The binder covers a patch of helices and loops on a bacterial SMI1/KNR4 family protein, where hydrophobic side chains are bordered by acidic ones. It meets this surface mainly with its first helix and first strand.

Target sequence: MIQQKITEIAEILGWSVDFSEPQNGKTDVNFAKYTSYGQDFNFSVELEDDDMEAFIDNIHEYYENFDVDEEAYIWIGSDGHGKNGAPYHIADIVKDMEEAEVMMADLYEAFRQYYSQLELQAV

Starting binder sequence: RRRILKAVLREIDALLPDLKVLEANFDEDENRYTILVEDESGREFLFRVDIDDDDDDEDDFEFDIEVEEVEQ

Predicted structure:
């Protein structure tokens, strides 16, 4: 149920979600989404057992430490091309960086709002 | 420093639009980006971007951009 809910929340926003095999009650949850100029932006956070609060805290920690410069540096690579081999214009790199920032913020906010609704419904 | 590279790329694009990146490197010892680019006619430019990262204010930075055309 918890994995299905995580997937539902993320897929509404256009993210793909993959779950690793559990090891010692810990599962890696990978989120992935493409940018406008074809970059596969993805990251993973840990889900321990069914602790949704801790899971959302892990997403928050990733978001607070997210460095879009490191992503862009990876996307540019050693040959200056995007992942599809097309020329990567500077304006397009900036656009993808801005999209990744928005995509990450939107994903975190969706999980934060879901958990806030659960707390309001718990008596 | 978050978004130093984004700010650098925006400034380069403002100086010379329609450039594509051929190579990008960061030298930690010199605190410098080196960005090799190409325009529509195939001319190559090397941008050297020195970052002035004040030790007492981690959220403030300044940078100086130097550009030269790379001879064929």
């Amino acid at each position: 149920m918890i994995q299905q809910k995580i997937t539902e929340i993320a897929e509404i926003l256009g993210w793909s979600v993959d779950f690793s095999e559990p090891q010692n009650g810990k599962t890696d949850v990978n989120f992935a989404k493409y940018t406008s100029y074809g970059q596969d932006f993805n990251f993973s956070v840990e889900l321990e057992d069914d602790d949704m609060e801790a899971f959302i805290d892990n997403i928050h920690e990733y978001y607070e430490n997210f460095d879009v410069d490191e992503e862009a540096y990876i996307w540019i690579g050693s040959d200056g091309h995007g992942k599809n081999g097309a020329p990567y214009h500077i304006a397009d790199i900036v656009k993808d960086m801005e999209e990744a920032e928005v995509m990450m913020a939107d994903l975190y906010e969706a999980f934060r709002q879901y958990y806030s609704q659960l707390e309001l419904q718990a008596v | 420093r978050r978004r130093i590279l984004k700010a650098v790329l925006r400034e380069i694009d403002a100086l010379l639009p329609d450039l594509k990146v051929l190579e990008a490197n960061f030298d930690e010892d010199e605190n410098r980006y080196t960005i090799l680019v190409e325009d529509e006619s195939g001319r190559e430019f090397l941008f050297r971007v020195d970052i002035d990262d004040d030790d007492d204010d981690e959220d403030d930075f300044e940078f100086d951009i130097e550009v030269e055309e790379v001879e064929q």

Every structure here, like every gain, loss or tie, is estimated by computation rather than measured. Each mutant is compared with the parent sequence, the best design up to that point. Residues belong to the binder unless marked as the target's.

Problem: Loop residue Arg3 forms a salt bridge with target Glu101 and a backbone hydrogen bond to target Asp69. What does Arg3 to Lys do?

Solution: The mutant ranks about the same, and the parent sequence stays. Lysine keeps both interactions, suggesting that either positive side chain serves here.

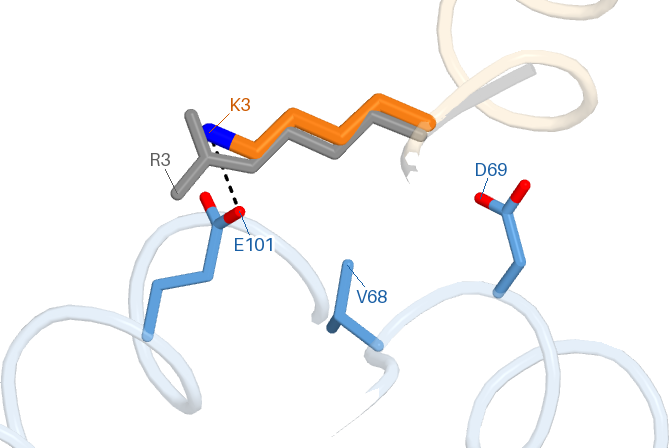
Arg3 to Lys near target Val68, Asp69 and Glu101, with the old side chain gray, the new one orange and target residues blue. Here and below, any dashes link polar atoms that lie close in one sampled model; some don't hold up in repeat predictions, and the text doesn't count them.

Problem: Leu9, in the first helix, rests against target Ile90 and Ile93. How does Leu9 to Trp fare?

Solution: It is predicted to bind far worse and is dropped. No reliable placement of the binder emerges. Tryptophan is hydrophobic too, but its double ring is probably too large for the space.

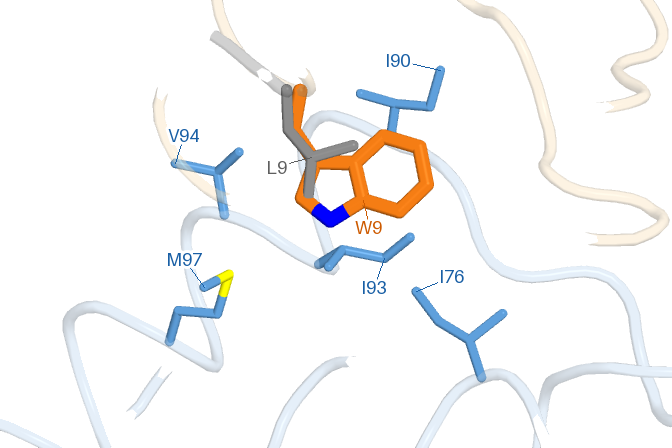
Leu9 to Trp among target Ile76, Ile90, Ile93, Val94 and Met97.

Problem: Loop residue Leu19 lies against target Ile90, and their backbones share a hydrogen bond. Phe26, in the first strand, grazes target Tyr73. What follows from Leu19 to Met with Phe26 to Gln?

Solution: The ranking hardly moves, and neither substitution is kept. Met19 loses the packing but retains the hydrogen bond, while Gln26 stays marginal. The leucine's side-chain contact appears dispensable.

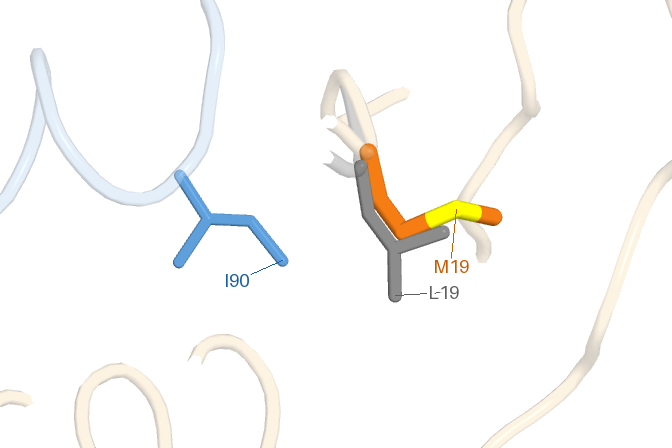
Leu19 to Met beside target Ile90.

Problem: Lys6, in the first helix, touches target Met97, forms a salt bridge with target Glu101 and hydrogen-bonds through its backbone to target Asp69. What about Lys6 to Tyr?

Solution: This substitution is predicted to stabilize the complex, and the mutant becomes the parent sequence. Tyr6 keeps the backbone bond, spreads across target Val94, Met97 and Glu98, and hydrogen-bonds to that glutamate. The lysine's salt bridge goes, as does one between Arg10 and target Glu98. A broad ring with a polar tip seems to suit this partly hydrophobic, partly acidic helix well enough to repay both losses.

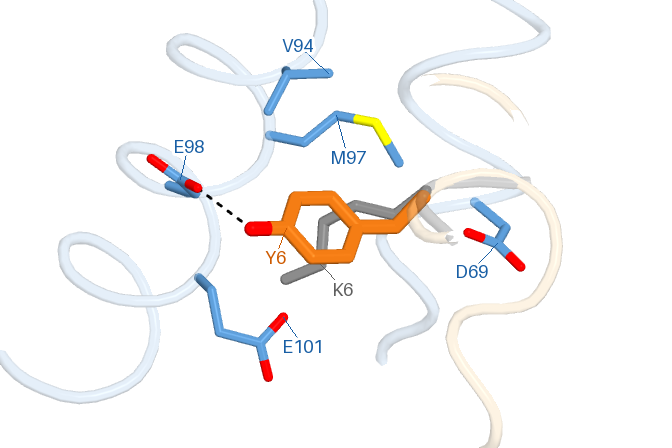
Lys6 to Tyr with target Asp69, Val94, Met97, Glu98 and Glu101.

Problem: Ile12 in the first helix contacts target Ile90, and Ala24 in the first strand contacts target Ile76. Where does Ile12 to Trp with Ala24 to Tyr rank?

Solution: It ranks far lower and is discarded. Tyr24 adds packing against target Tyr73 and a backbone bond with target Ser78, but Trp12 has no lasting contact. Poorly accommodated bulk may outweigh the additions, though neither substitution can be blamed alone.

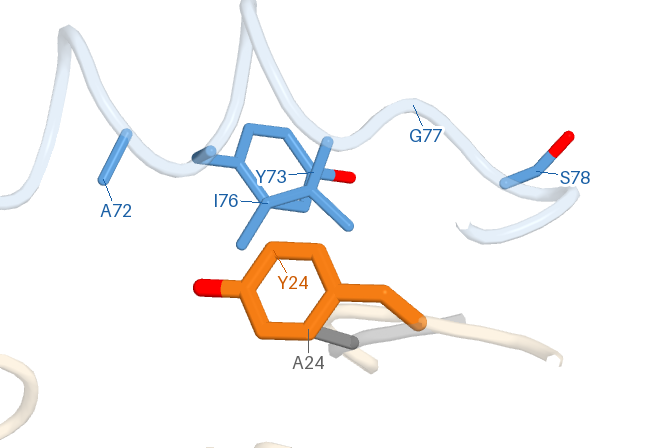
Ala24 to Tyr near target Tyr73, Ile76 and Ser78.

Problem: Leu9 still sits against target Ile90 and Ile93. What is the effect of Leu9 to Lys?

Solution: Predicted binding is far worse, so leucine stays. The mutant cannot be placed with confidence. A likely reason is the cost of burying a charge between hydrophobic side chains.

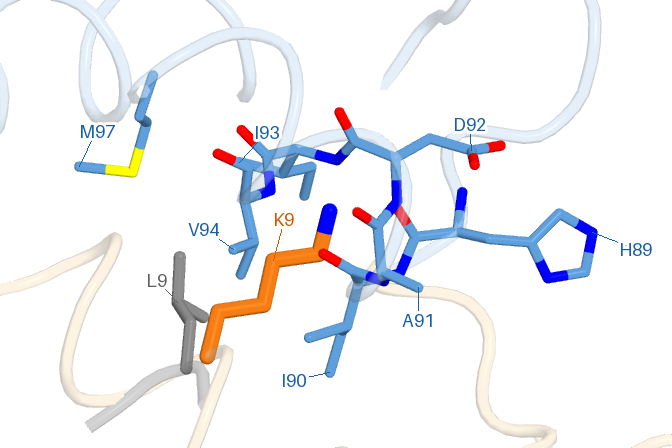
Leu9 to Lys, laid onto the earlier design's pose, near target Ile90, Ile93, Val94 and Met97.

Problem: Arg1, at the chain's start, brushes target Phe66 and Asp67, while Lys20 in the first strand lies against target Pro87 and His89. What happens with Arg1 to Gly and Lys20 to Val?

Solution: The mutant is predicted to bind better, and both substitutions enter the parent sequence. Val20 keeps the same partners, and Gly1 remains peripheral. Leu5 gains packing with target Ala72 and Phe26 with target Tyr73, while Ile12 and Leu19 lose theirs with target Ile90. Valine favors strands and may steady this one, but the credit cannot be separated from glycine's.

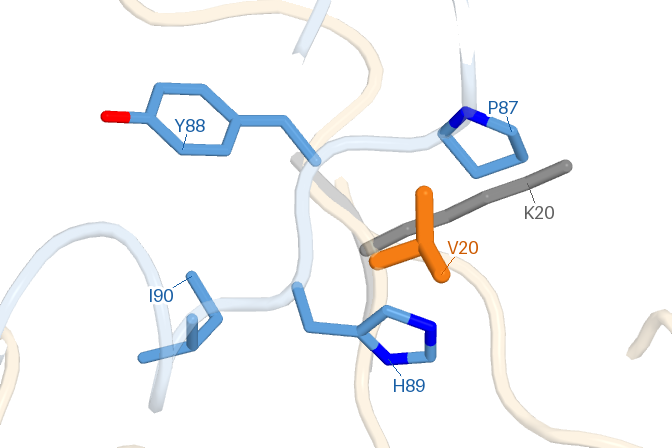
Lys20 to Val beside target Pro87, Tyr88, His89 and Ile90.

Problem: Arg10 in the first helix touches target Val94, and Ala24 touches target Ile76. How does Arg10 to Lys with Ala24 to Leu compare?

Solution: It roughly ties with the parent sequence, which stays. Lys10 holds its contact and Leu24 also reaches target Tyr73. Packing grows around target Ile90 but recedes at Leu5 and Val21, so the changes may cancel.

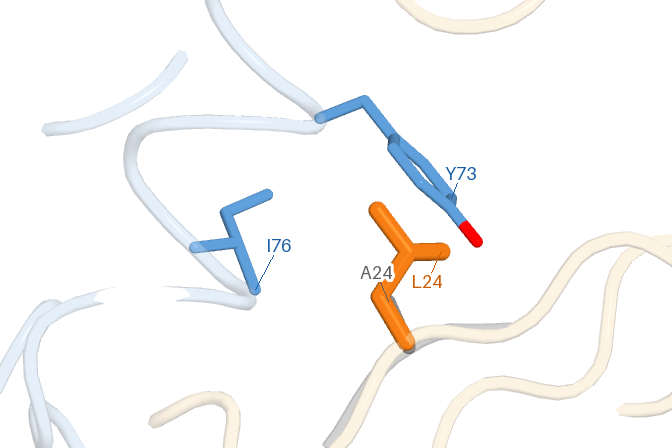
Ala24 to Leu with target Tyr73 and Ile76.

Problem: Leu9 contacts target Ile90 and Ile93, and Val20 contacts target Pro87 and His89. What comes of Leu9 to Lys with Val20 to Asn?

Solution: The pair is predicted to destabilize the complex greatly and is rejected. The binder's position becomes uncertain. Lys9 already did this alone, so little can be inferred about Asn20.

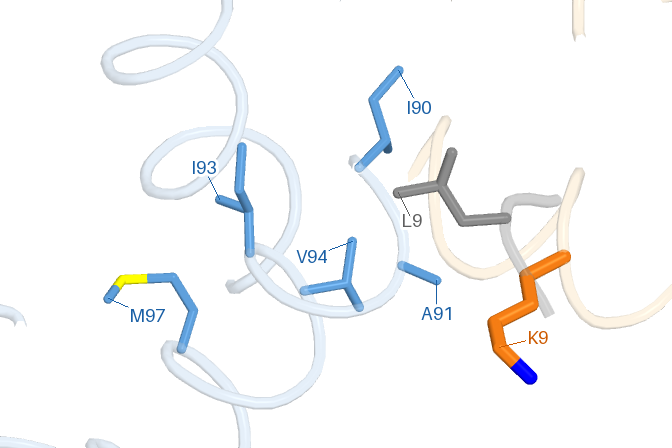
Leu9 to Lys near target Ile90, Ala91, Ile93, Val94 and Met97.

Problem: Tyr6 covers target Val94, Met97 and Glu98, while Leu22 in the first strand skims the target loop from Ser78 to Gly80. What do Tyr6 to Thr and Leu22 to Ala do?

Solution: The mutant ranks far lower and is set aside. Thr6 retains only target Met97, losing the hydrogen bonds to target Asp69 and Glu98. Gains include a backbone bond from Ala22 to target Gly80 and the return of Arg10's salt bridge. Losing the ring plausibly outweighs these, although Ala22 may contribute.

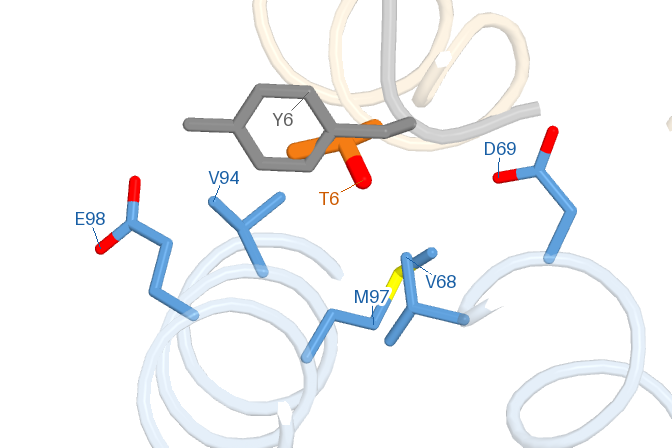
Tyr6 to Thr with target Asp69, Val94, Met97 and Glu98.

Problem: Arg3 pairs with target Glu101, and Leu9 meets target Ile90 and Ile93. What is expected of Arg3 to Glu with Leu9 to Gly?

Solution: Far worse binding is predicted, and neither is carried forward. With no dependable structure, the reasons are conjecture: glutamate could repel the acidic target, and glycine removes a hydrophobic side chain while perhaps loosening the helix.

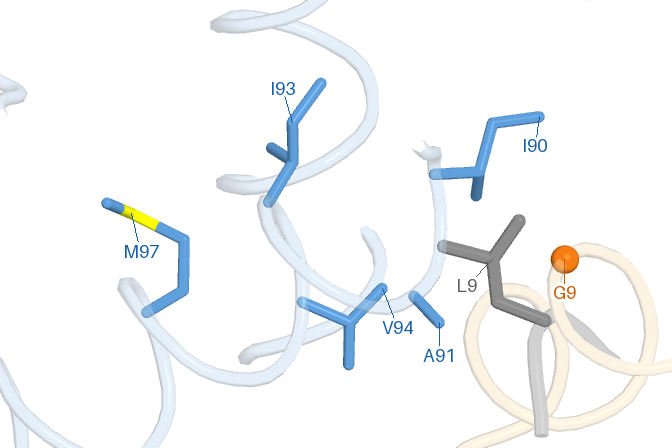
Leu9 to Gly near target Ile90, Ile93, Val94 and Met97.

Problem: Leu5 in the first helix lies against target Asp69, Ala72 and Tyr73. Val21 in the first strand contacts target Ile76, Tyr88 and Ile93. How do Leu5 to Tyr and Val21 to Leu fare?

Solution: Together they rank lower, and the parent sequence stands. Both keep their backbone bonds, but Tyr5 trades target Tyr73 for Ile76, and Leu21's side chain trades target Tyr88 for Ile90. Phe26 also loses its hold on target Tyr73. The larger side chains may disturb a close fit.

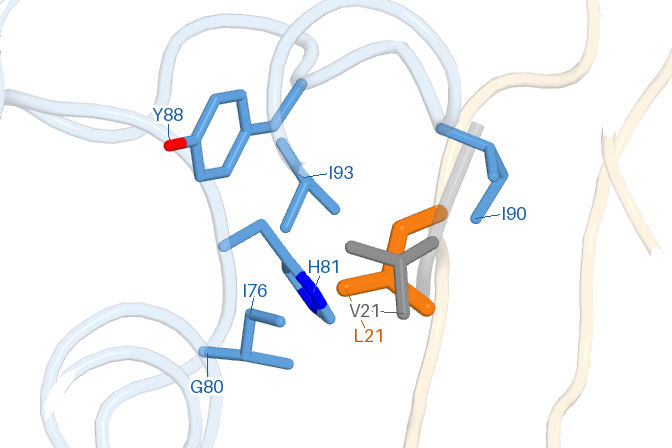
Val21 to Leu among target Ile76, Tyr88, Ile90 and Ile93.

Problem: Glu23, in the first strand, has only glancing contact with target Ile76. What does the charge reversal Glu23 to Lys bring?

Solution: The ranking is essentially unchanged, so glutamate stays. Lys23 merely brushes target Ser78, while Ile12 and Leu19 regain packing with target Ile90. This position is probably too peripheral for its charge to matter much.

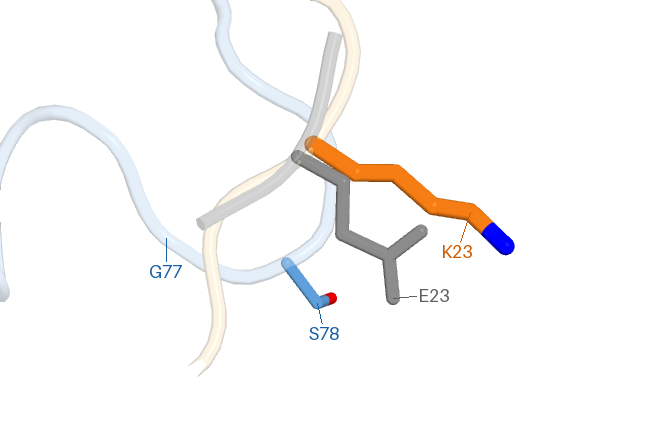
Glu23 to Lys beside target Gly77 and Ser78.

Problem: Phe26 leans on target Tyr73 and makes a backbone hydrogen bond to it. What about Phe26 to Trp?

Solution: The effect on predicted binding is neutral, and the substitution is not adopted. Trp26 preserves both interactions, though Leu5 loses target Ala72. The larger ring apparently finds nothing more to hold.

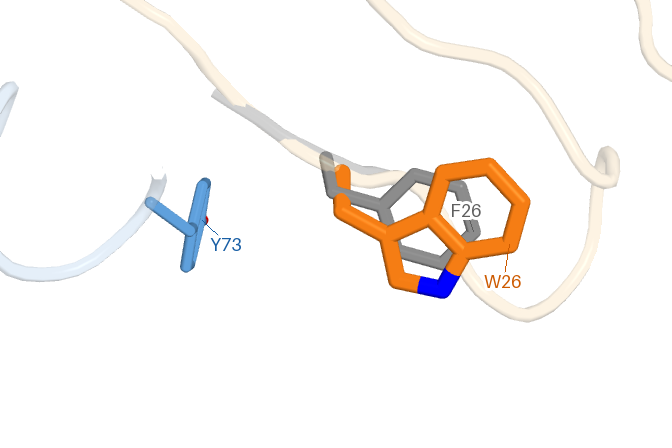
Phe26 to Trp beside target Tyr73.

Problem: Asn25 in the first strand grazes target Tyr73, and Val37 in the second strand touches target Ile90. Where does Asn25 to Gln with Val37 to Phe land?

Solution: It ranks lower and is dropped. Both positions keep their partners, and packing increases around target Ile90, but Leu5 loses target Ala72 and Tyr73. The phenyl ring might nudge the helix, although the contacts do not settle the cause.

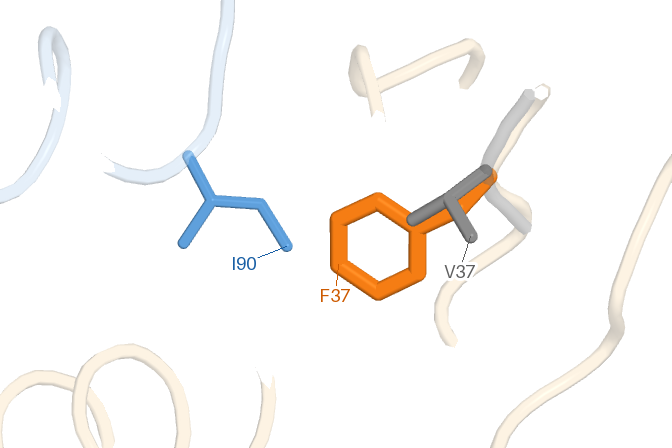
Val37 to Phe beside target Ile90.

Problem: Ile4 begins the first helix and hydrogen-bonds through its backbone to target Asp69. What results from Ile4 to Tyr?

Solution: The substitution is predicted to destabilize the complex, so isoleucine remains. The hydrogen bond survives, packing grows around target Ile90, and Val21 loses its packing with target Tyr88. Similar shifts accompanied an earlier tie, so they do not readily explain this result.

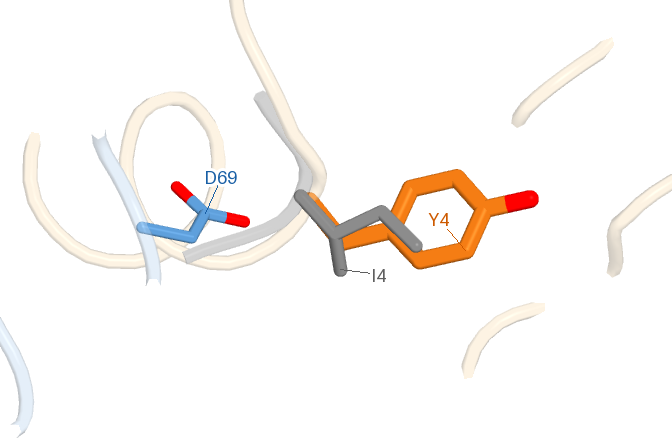
Ile4 to Tyr beside target Asp69.

Problem: Asp13, in the first helix, rests against target Ala91. How does Asp13 to Gly compare?

Solution: This mutant is predicted to bind worse and is not kept. Gly13 only skims target Ile90. Other residues close in on that isoleucine, but Leu5, Leu9 and Val21 lose packing elsewhere. Glycine's flexibility may weaken the helix.

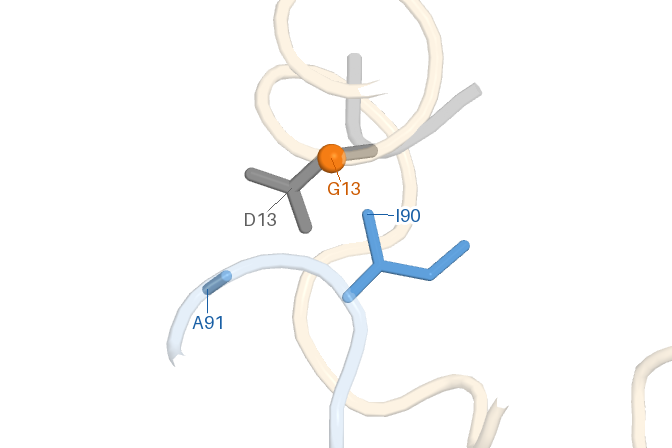
Asp13 to Gly with target Ile90 and Ala91.

Problem: Asp13 touches target Ala91, and loop residue Asp18 lies at the fringe of target His89. What follows from Asp13 to Val with Asp18 to Lys?

Solution: The ranking falls steeply, and both aspartates stay. Val13 contacts target Ile90 as well as Ala91, while Leu5 loses target Ala72 and Tyr73. Valine, like glycine, is a poor helix former, which could link the two results, but the charge reversal at position 18 may also matter.

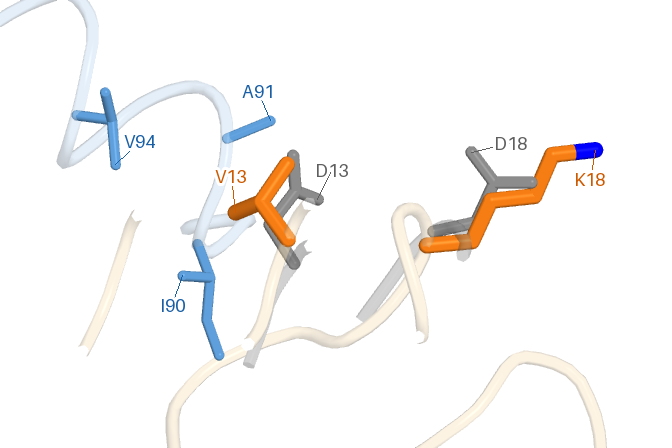
Asp13 to Val and Asp18 to Lys with target Ile90, Ala91 and Val94.

Problem: Leu5 contacts target Asp69, Ala72 and Tyr73, with a backbone bond to that aspartate, and Glu23 brushes target Ile76. What do Leu5 to Glu and Glu23 to Asp do?

Solution: They are predicted to destabilize the complex severely and are rejected. The binder shifts, leaving Glu5 with faint contacts and Asp23 with no steady ones. Arg3 abandons its salt bridge for target Tyr73, Ile4 loses its bond to target Asp69, and Val20 leaves target Pro87. Repulsion between Glu5 and target Asp69 is a plausible cause, though Glu5 is not tested alone.

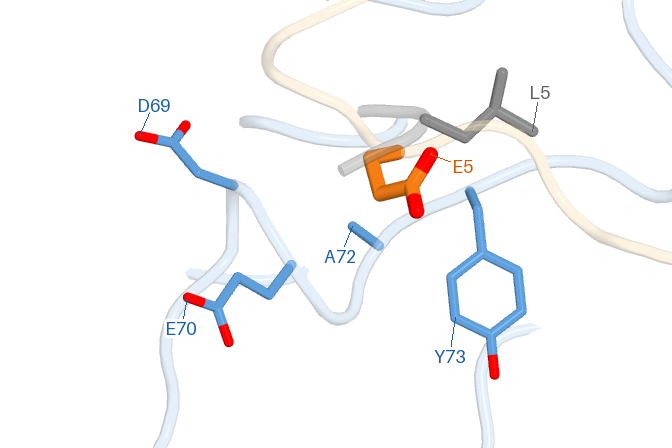
Leu5 to Glu, with the old binder laid onto the new pose, near target Asp69, Glu70, Ala72 and Tyr73.

The best design carries Arg1 to Gly, Lys6 to Tyr and Lys20 to Val. It ranks far higher than the start, and its interface is predicted with confidence.

Final binder sequence: GRRILYAVLREIDALLPDLVVLEANFDEDENRYTILVEDESGREFLFRVDIDDDDDDEDDFEFDIEVEEVEQ

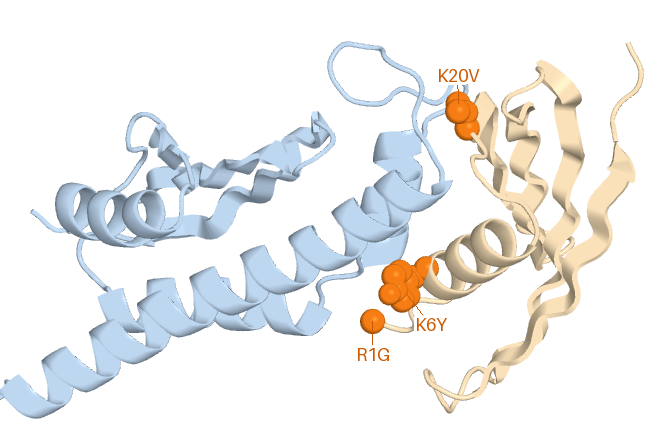
The whole final complex, with the target pale blue, the binder pale orange and side chains that differ from the start as orange spheres.

The predictions favor a helix with leucine at position 9 against target Ile90 and Ile93, and tyrosine at position 6 across target Val94, Met97 and Glu98. Single substitutions support both choices. Near the helix's start, they favor backbone hydrogen bonds from positions 4 to 6 to target Asp69, and arginine or lysine at position 3 for target Glu101.

Evidence from paired substitutions points to leucine at position 5 against target Ala72 and Tyr73, and to compact valines at positions 20 and 21. There the backbones of residues 19 and 21 pair with target Ile90 and Tyr88, respectively. Positions 23 and 26 tolerate some variety.

The predictions disfavor charge or great bulk at position 9, tyrosine at position 4 and glycine at position 13. Less certainly, they disfavor acidic residues at positions 3 and 5 and large rings at positions 5, 12 and 37. Extra contacts alone are a poor guide, since several mutants add packing around target Ile90 without ranking any higher.